# Reshaping a nanobody against a bacterial NIPSNAP domain-containing protein

A lysine projected from a helix in the middle of the binding site, its positive charge set among acidic residues and exposed hydrophobic side chains. It belonged to the target, a bacterial NIPSNAP domain-containing protein, whose sequence here may cover only one domain.

Target sequence: MDLSAIVQDIHRLNHQLELFERKYGVMSYTFYESYISGEEPGNDAWVLDFEKWAGLYEVWRDRQQAYEDAVQHIREEQPSLSKVIQAVAA

Starting nanobody: QVQLQESGGGLVQAGGSLRLSCAASGRNPNILVAGWFRQAPGTEREFVAAINLKNGRTYYADSVKGRFTISIDKAKNTVYLQMNSLKPEDTAVYYCAATDLDGTDPDYYYWGQGTQVTVSS

Computed backbone of the complex, before any changes:
């Protein structure tokens, strides 16, 4: 996956996470800490939302790691930000 | 674009078992969450079970814990609900629901048409 595609995915995932944050009134990392601790939803109506929210958050973290890995690989060949930007634009 | 089709419903005696299937079709869907819901006549649709396909966690309504098991065959894009120790109160139309990574609306879910489960006493 090229760097530009990873960045676009991250932005799409940020938007989906923001919609849950607005709906439930907490930031995704706060929700996710409670989720991984095993806290069950207080309302069965939230179950699909909370599983989707957690899954989106985990995919978002994977994309962050993919971005870091892709940038590191480019830096090994082209060690400045300007050259990284030029390589992506090519 | 994702279409969900349930199967495996039918008539069974109390104490019996059924396995429901929910096959996802369409373009190579990237399903993130799948679940089962049920609706008996005169009631609202109620949650039964869910599975998170990213991390494998499952969640069950209290009324089915220990009796029902949700699982997935990723190669077949099919979600299952194994229903054991069935009771007359499990009688309902069972619906499969799913969501994918490509949706922009967090409240949007694909739904199947439903499969009837009838448990006789």
């Amino acid at each position: 996956m090229d760097l530009s595609a990873i960045v676009q995915d991250i932005h799409r995932l940020n938007h989906q996470l923001e919609l849950f944050e607005r709906k439930y009134g907490v930031m995704s990392y706060t929700f996710y800490e409670s989720y991984i601790s095993g806290e069950e939803p207080g309302n069965d109506a939230w179950v699909l939302d909370f599983e989707k929210w957690a899954g989106l958050y985990e995919v978002w973290r994977d994309r962050q790691q993919a971005y870091e890995d892709a940038v590191q690989h480019i830096r090994e060949e082209q060690p400045s930000l300007s050259k990284v930007i030029q390589a992506v634009a090519a | 674009q994702v279409q969900l089709q349930e199967s495996g419903g039918g008539l069974v005696q109390a104490g019996g078992s059924l396995r429901l299937s929910c096959a996802a079709s369409g373009r190579n869907p990237n399903i993130l969450v799948a679940g089962w819901f049920r609706q008996a006549p005169g009631t609202e649709r109620e949650f039964v079970a869910a599975i998170n396909l990213k991390n494998g966690r499952t969640y069950y309504a209290d009324s089915v814990k220990g009796r029902f098991t949700i699982s997935i065959d990723k190669a077949k894009n099919t979600v299952y609900l194994q229903m054991n120790s069935l009771k007359p109160e499990d009688t309902a139309v069972y619906y499969c629901a799913a969501t994918d990574l490509d949706g922009t609306d967090p409240d949007y879910y694909y739904w199947g048409q439903g499969t009837q489960v009838t448990v006789s006493s």

All structures and effects on binding described here came from computer prediction, not from experiments. Numbering runs sequentially along each chain, without an antibody scheme.

In the starting model, the binder's CDR3 loop lay over that lysine, target Lys52, while CDR2 faced target Tyr35 and Glu51. Each variant carried several replacements in the binder and was compared with the reference, the best design up to that point.

## Variant 1

CDR3 received p.Thr99Val, p.Gly103Leu, p.Thr104Pro and p.Asp105Leu. Thr99 and the Asp105 backbone had hydrogen-bonded to target Lys52, and the Gly103 backbone to target Gln16, which Thr104 grazed.

Computed binding went up, and this variant became the reference. Leu105 settled against target Gln16, Leu19, Phe20 and Lys52, and Val99 against target Leu48 and Lys52. The backbones of binder Leu101 and Leu103 now bonded to the lysine. Covering hydrophobic surface while keeping polar partners for its charge probably helped, though no replacement was tested alone.

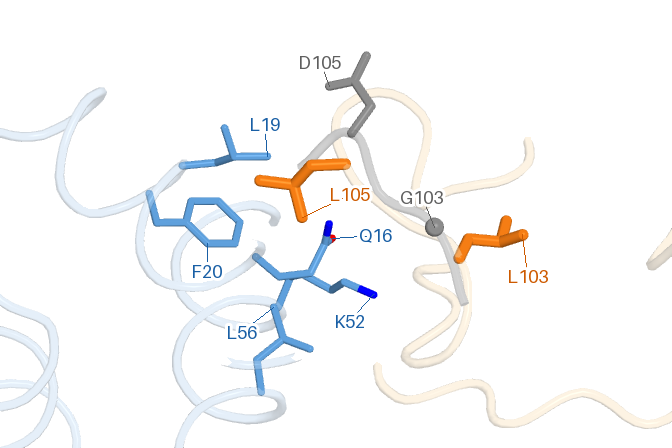
Binder p.Asp105Leu and p.Gly103Leu, with old side chains gray and new ones orange, near target Gln16, Leu19, Phe20 and Lys52 in blue. Here and below, any dashes link polar atoms that lie close in one sampled model; the text goes by what most predictions agree on, which may be fewer bonds.

## Variant 2

This variant combined p.Lys54Arg, p.Arg57Lys, p.Pro104Glu and p.Leu105Tyr. In CDR2, Lys54 had paired with target Glu58, and Arg57 had bonded to the target Tyr35 backbone. Pro104 had brushed target Gln16, while Leu105 covered target Leu19 and Phe20.

Predicted binding was about level, so the reference stayed. Arg54 kept the salt bridge, Lys57 reached the target Gly38 backbone, and Tyr105 covered the same hydrophobic pair. Similar chemistry seemed to do similar work.

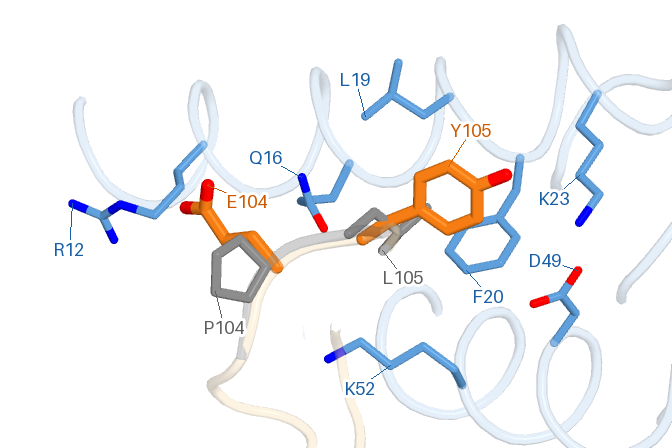
Binder p.Leu105Tyr and p.Pro104Glu near target Gln16, Leu19, Phe20 and Lys23.

## Variant 3

CDR1 received p.Leu32Asn and p.Val33Thr. Leu32 had only skimmed target Glu51, Lys52 and Gly55, and Val33 had rested against that glutamate.

The pair brought a predicted gain and was carried forward. Asn32 hydrogen-bonded to the backbone of target Glu51, while Thr33 kept valine's packing and added a bond to the same residue. Threonine is close to valine in size but carries a hydroxyl, which plausibly suited an acidic neighbor better.

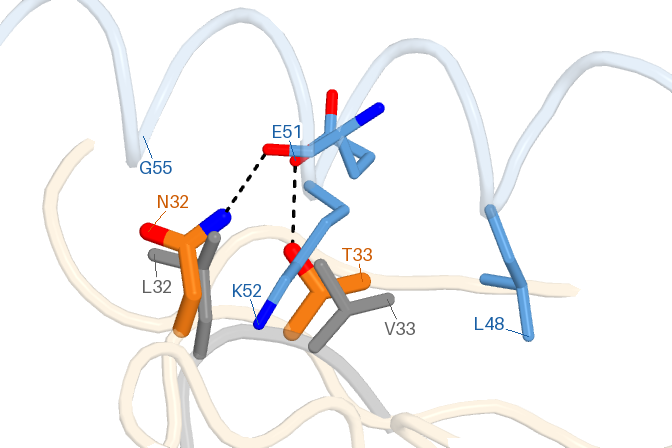
Binder p.Leu32Asn and p.Val33Thr beside target Glu51, Lys52 and Gly55.

## Variant 4

The replacements were p.Asn52Leu in CDR2 and p.Tyr108Phe in CDR3. Binder Asn52 had hydrogen-bonded to target Tyr35 and Glu51. Tyr108 had bonded to target Asp49 and to the target backbone at Leu48 and Asp49.

Computed binding fell sharply, and the nanobody shifted on the target. Leu52 merely leaned on target Glu51, Phe108 moved to target Phe20, and the CDR1 hydrogen bonds disappeared. Both replacements removed polar groups, so either could have been responsible.

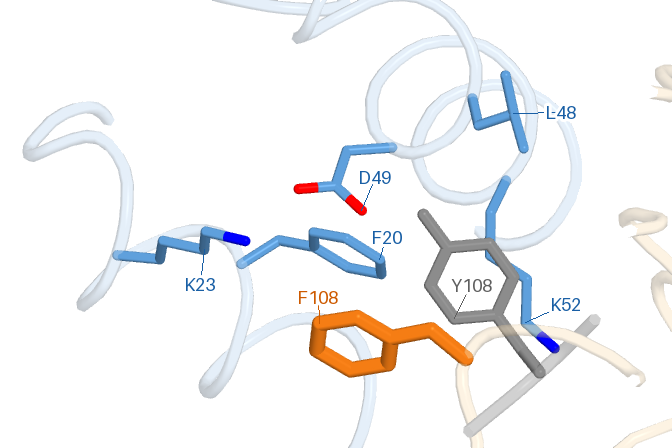
Binder p.Tyr108Phe among target Phe20, Leu48, Asp49 and Lys52.

## Variant 5

Here p.Asn52Leu accompanied p.Tyr59Trp, p.Leu103Ile and p.Tyr109His. Binder Asn52 and Tyr59 had both bonded to target Glu51, and the Leu103 backbone to target Lys52. Tyr109 had touched target Leu48.

The variant came out far behind in the prediction. Ile103 and His109 preserved the earlier contacts, but neither Leu52 nor Trp59 hydrogen-bonded to target Glu51. Covering a carboxylate while removing its partners is generally costly, and may have been so here.

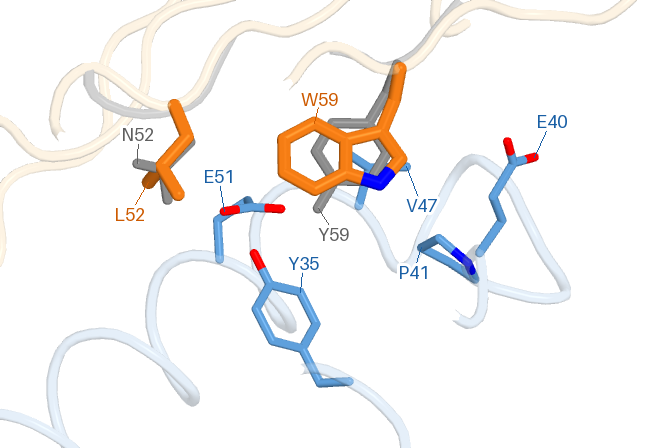
Binder p.Tyr59Trp and p.Asn52Leu near target Tyr35, Pro41, Val47 and Glu51.

## Variant 6

CDR3 took p.Val99Ser and p.Pro104Val. Val99 had nestled against target Leu48 and Lys52, whereas Pro104 hardly reached target Gln16.

A large predicted loss followed. The nanobody could not be placed reliably, so no contacts were available to explain it.

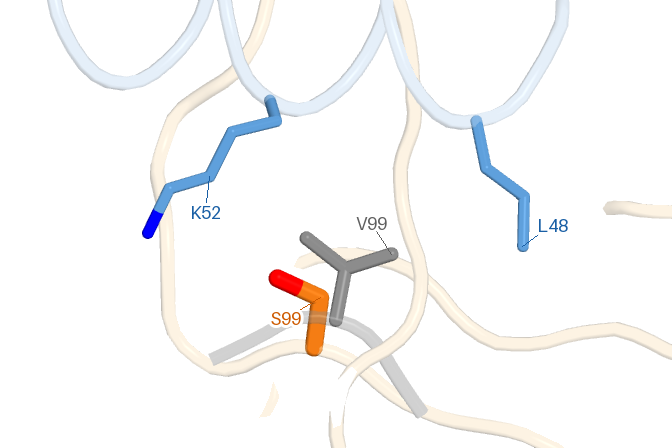
Binder p.Val99Ser, overlaid on the reference pose, with target Leu48 and Lys52.

## Variant 7

This set comprised p.Leu101Arg, p.Leu105Ser, p.Tyr108Asn and p.Tyr109Phe. Leu101 had lain against target Lys52 and Gly55, Leu105 against target Leu19 and Phe20, and both tyrosines against target Leu48.

The variant was predicted to bind much more weakly. In an altered pose, Arg101 formed salt bridges with target Glu51 and Glu58, while Ser105 and Asn108 made only faint contact. The new charge pairs apparently could not make up for the lost CDR3 packing.

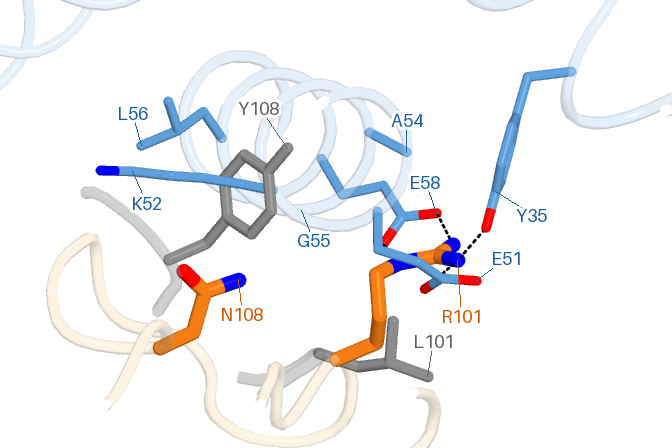
Binder p.Leu101Arg and p.Tyr108Asn near target Tyr35, Glu51, Lys52 and Glu58, with the old binder overlaid on the new pose.

## Variant 8

Two tyrosines changed through p.Tyr59Arg and p.Tyr108Trp. Tyr59 had contacted target Pro41, Val47 and Glu51, and Tyr108 had hydrogen-bonded at target Leu48 and Asp49.

Computed binding went down. Arg59 made a salt bridge with target Glu51, but Trp108 lay against target Phe20 and Lys52 without the tyrosine's bonds. Binder Leu105 also lost touch with target Phe20, suggesting that the larger ring competed for that surface.

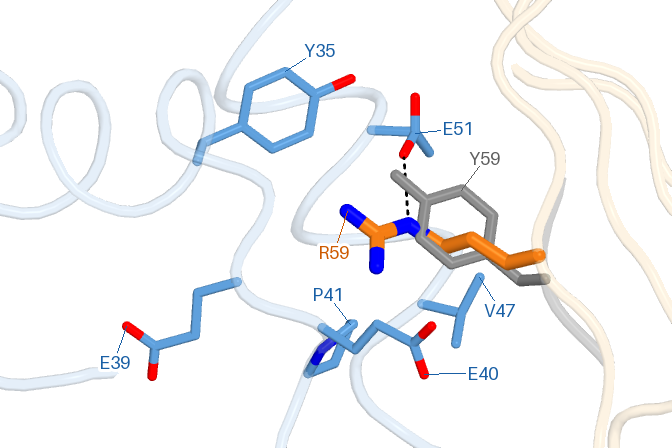
Binder p.Tyr59Arg near target Glu39, Pro41, Val47 and Glu51.

## Variant 9

The replacements were p.Asn32Ser, p.Val99Arg, p.Asp100Glu and p.Leu105Thr. Asn32 had bonded to the target Glu51 backbone, and the other three had all contacted target Lys52.

The prediction put this variant far behind and gave no dependable pose. An arginine beside the target lysine might have been repelled, but that remained conjecture.

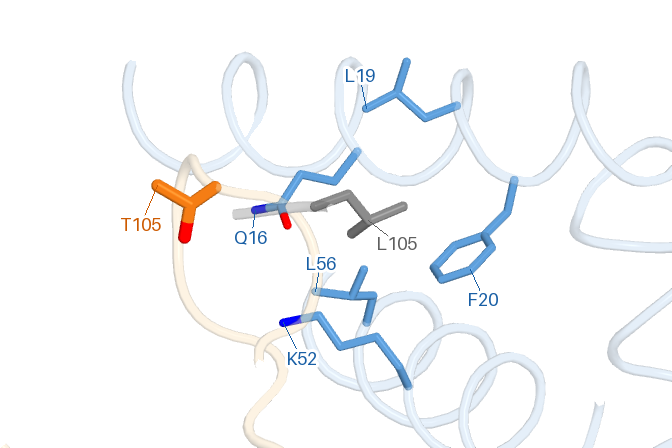
Binder p.Leu105Thr, overlaid on the reference pose, with target Gln16, Leu19, Phe20 and Lys52.

## Variant 10

All three loops changed, with p.Asn32Arg, p.Asn55Arg, p.Arg57Pro and p.Asp102Ala. Asn32 had bonded to the target backbone at Glu51, and Arg57 at target Tyr35 and Glu39. Asn55 and Asp102 had made only glancing contact.

Computed binding dropped steeply. Both new arginines paired with target Glu58, but Pro57 made no lasting contact. Proline cannot donate a hydrogen bond and restricts the backbone, so it may have disturbed CDR2.

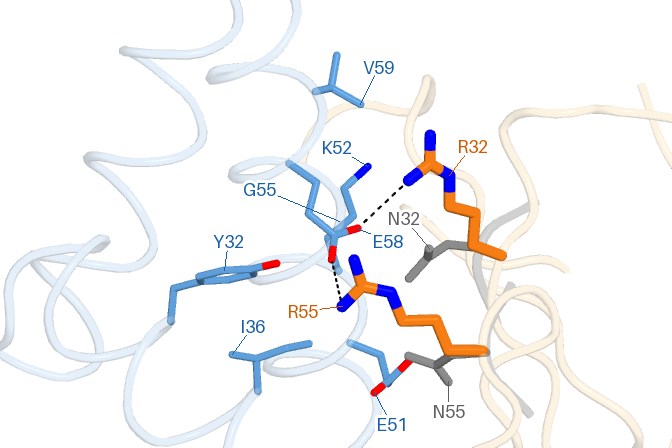
Binder p.Asn32Arg and p.Asn55Arg near target Ile36, Glu51 and Glu58.

## Variant 11

This variant paired p.Gly56Leu in CDR2 with p.Tyr109Leu in CDR3. Gly56 had made no consistent contact, and Tyr109 had rested on target Leu48.

It was predicted to bind more tightly and became the reference. Leu109 still touched target Leu48, and Leu56 found no steady partner. Binder Asn52 even lost its bond to target Tyr35, so the contacts did not explain the gain.

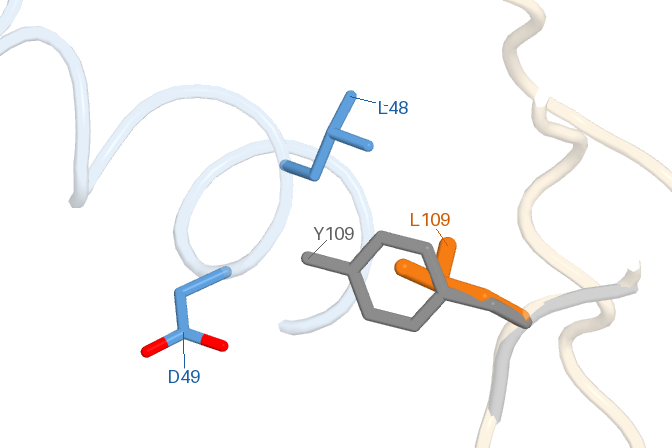
Binder p.Tyr109Leu beside target Leu48 and Asp49.

## Variant 12

CDR3 received p.Leu103Ile, p.Pro104Ser, p.Leu105Val and p.Tyr108Lys. Both leucines and Tyr108 had contacted target Lys52, with Pro104 just reaching target Gln16.

The predicted loss was large. Ile103 moved to target Asp9 and Leu13, Val105 disengaged, and Lys108 only grazed target Lys52. That lysine also lost its bonds to the backbones of binder Asp100 and Leu101, suggesting a broad rearrangement of the loop.

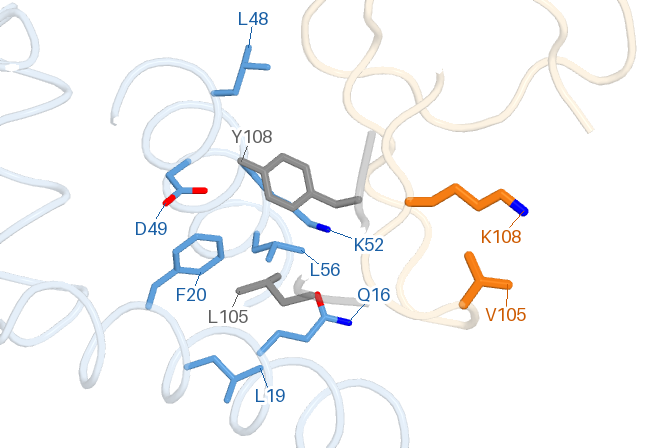
Binder p.Tyr108Lys and p.Leu105Val near target Leu19, Phe20, Asp49 and Lys52.

## Variant 13

Next came p.Arg57Ile and p.Leu109Phe. Arg57 had hydrogen-bonded to the target backbone at Tyr35, Gly38 and Glu39, and Leu109 had touched target Leu48.

The variant came out behind in the prediction. Phe109 kept its contact, whereas Ile57 had no stable partner. Losing a long, positive side chain beside an acidic target loop seemed the likelier cause.

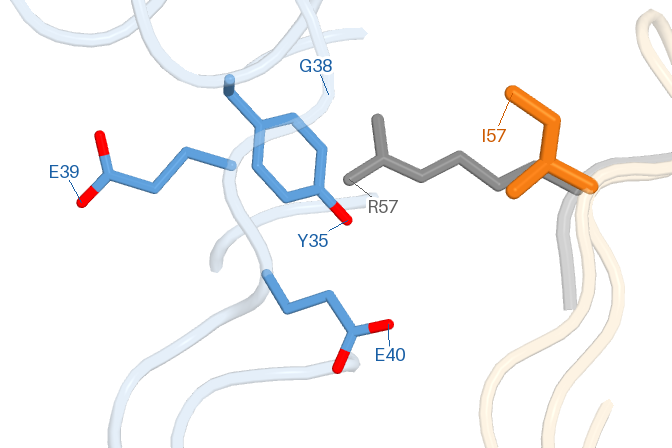
Binder p.Arg57Ile by target Tyr35, Gly38, Glu39 and Glu40.

## Variant 14

Neighboring positions took p.Pro104Thr and p.Leu105Ser. Pro104 had skimmed target Gln16, while Leu105 had covered target Leu19, Phe20 and Lys52.

Computed binding declined. Ser105 lost hold of the target, and the backbones of binder Leu101 and Leu103 released target Lys52. Serine was probably too small and polar for the patch, although removing proline may also have loosened the loop.

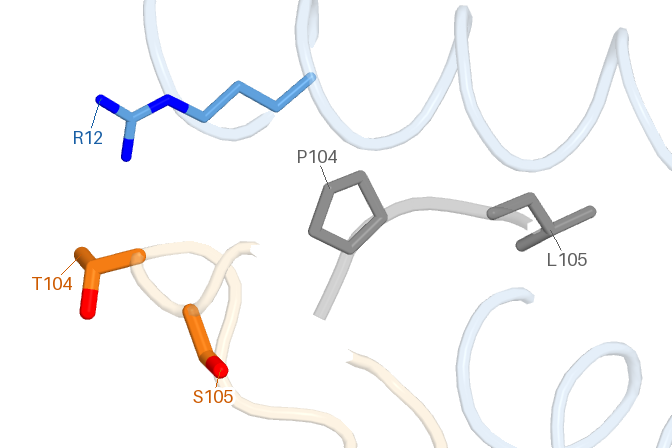
Binder p.Leu105Ser and p.Pro104Thr with target Arg12, the old binder overlaid on the new pose.

## Variant 15

This variant carried p.Arg57Tyr, p.Asp100Thr, p.Leu103Ile and p.Tyr108Phe. Arg57 had held the target loop around Gly38, the Asp100 and Leu103 backbones had bonded to target Lys52, and Tyr108 to target Leu48 and Asp49.

Much weaker binding was predicted. Tyr57 and Thr100 made no steady contact, Ile103 turned toward target Asp9 and Leu13, and Phe108 sat against target Lys52 and Leu56. As in variant 4, the missing tyrosine hydroxyl was one suspect among several.

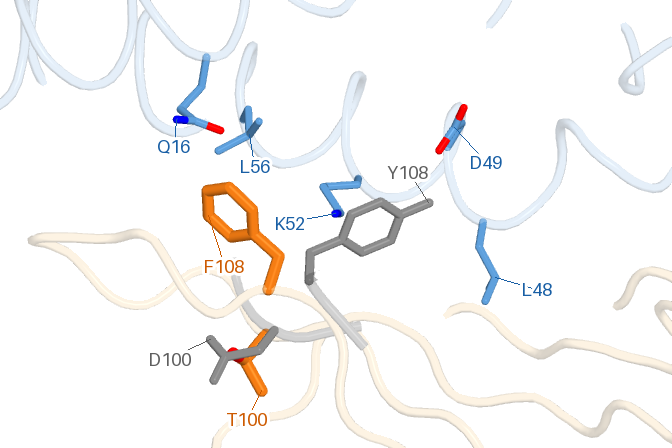
Binder p.Tyr108Phe and p.Asp100Thr near target Leu48, Asp49, Lys52 and Leu56.

## Variant 16

The replacements were p.Arg57Pro and p.Tyr108Asp. Arg57 had bonded to the target backbone around Gly38, and Tyr108 had fitted against target Leu48, Asp49 and Lys52.

The result was a predicted loss. Pro57 fell out of contact, and Asp108 scarcely met target Lys52. Aspartate lacked the ring's packing surface and may have been repelled by target Asp49.

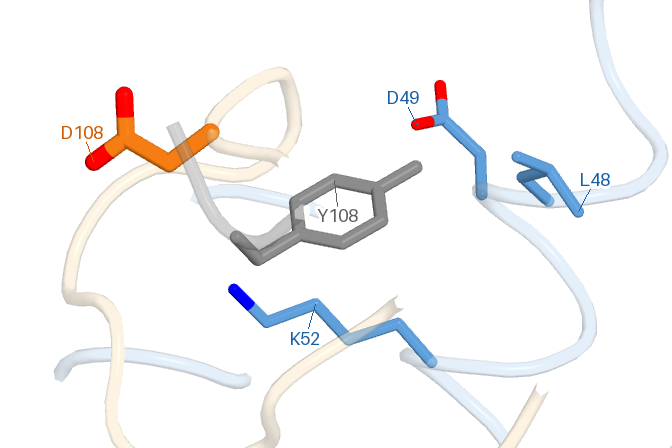
Binder p.Tyr108Asp beside target Leu48, Asp49 and Lys52.

## Variant 17

Here p.Tyr59Ser joined p.Leu103Tyr. Tyr59 had spanned target Pro41 and Val47 while bonding to target Glu51, and Leu103 had engaged target Lys52 through its backbone.

Computed binding went down. Tyr103 kept the backbone bond, but Ser59 only brushed target Val47. This pointed to position 59, where a hydroxyl apparently needed the reach and bulk of the ring.

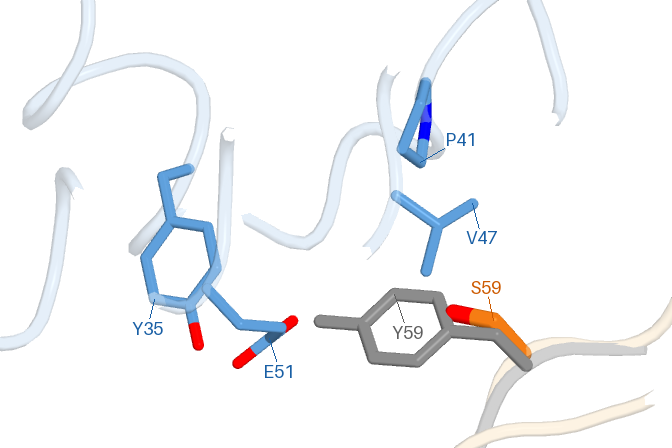
Binder p.Tyr59Ser near target Tyr35, Pro41, Val47 and Glu51.

## Variant 18

Two replacements from variant 2 returned, p.Arg57Lys and p.Leu105Tyr. Arg57 had bonded to the target loop around Gly38, and Leu105 had covered target Leu19 and Phe20.

The prediction hardly moved, and the reference was retained. Tyr105 covered the same pair and hydrogen-bonded to target Lys23, while Lys57 only skimmed target Gly38 and Glu40. Perhaps charge mattered more than hydrogen bonds at position 57, or the two replacements offset each other.

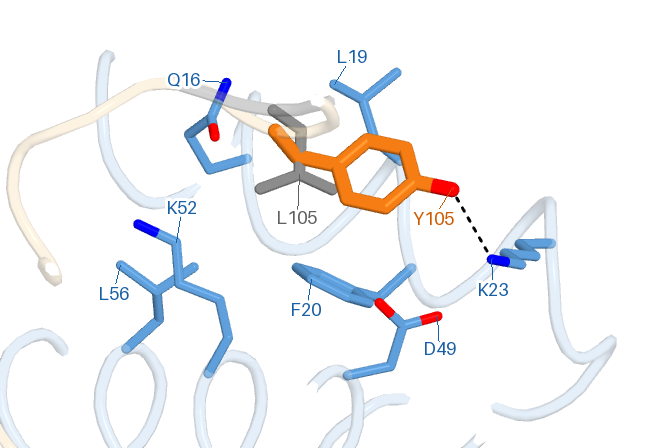
Binder p.Leu105Tyr near target Gln16, Leu19, Phe20 and Lys23.

## Variant 19

CDR3 took p.Leu103Ile, p.Pro104Phe, p.Leu105Met and p.Tyr108Asp. Leu103, Leu105 and Tyr108 had surrounded target Lys52, with Pro104 near target Gln16.

This variant was predicted to bind more weakly. Asp108 formed a salt bridge with target Lys52, but the backbone bonds from binder positions 101 and 103 were lost. Met105 made no steady contact, suggesting that hydrophobicity alone was insufficient in this altered loop.

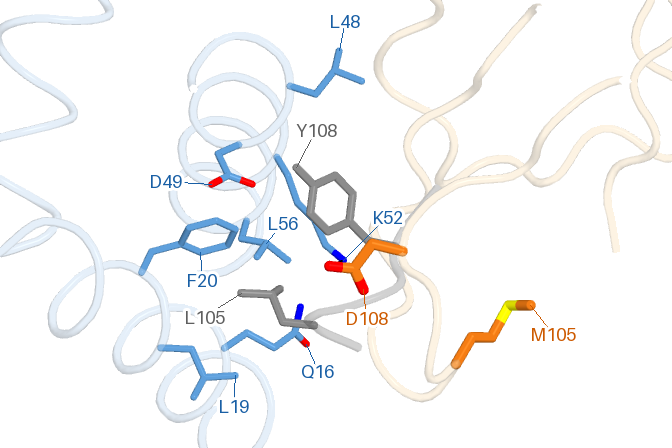
Binder p.Tyr108Asp and p.Leu105Met among target Leu19, Phe20, Asp49 and Lys52.

## What the predictions favored

The best design was variant 11, which also carried the replacements of variants 1 and 3. It had a confidently modelled interface and came out far ahead of the starting nanobody in the prediction.

Final nanobody: QVQLQESGGGLVQAGGSLRLSCAASGRNPNINTAGWFRQAPGTEREFVAAINLKNLRTYYADSVKGRFTISIDKAKNTVYLQMNSLKPEDTAVYYCAAVDLDLPLPDYLYWGQGTQVTVSS

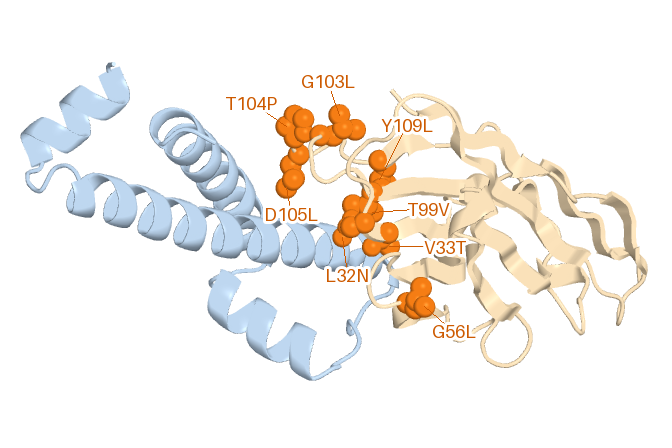
The final complex, with the target pale blue, the binder pale orange and side chains that differ from the start as orange spheres.

Because replacements always came in groups, the preferences at single positions were inferences. The predictions favored a CDR3 that offered backbone hydrogen bonds to target Lys52 from positions 100, 101 and 103. Hydrophobic packing surrounded these bonds, with binder Val99, Leu109 and framework Phe37 on target Leu48, and leucine or tyrosine at position 105 over target Leu19 and Phe20. Binder Tyr108 supplied both a ring and a hydroxyl, and every variant that replaced it fell behind.

Around target Glu51, the predictions favored neutral hydrogen-bonding side chains: binder Asn32, Thr33, Asn52 and Tyr59. Beside the acidic target loop, they favored arginine or lysine at binder position 57.

They disfavored variants with small residues at binder position 105, serine or arginine at 99, or leucine at 52. New salt bridges did not rescue predicted binding when existing packing and hydrogen bonds were given up.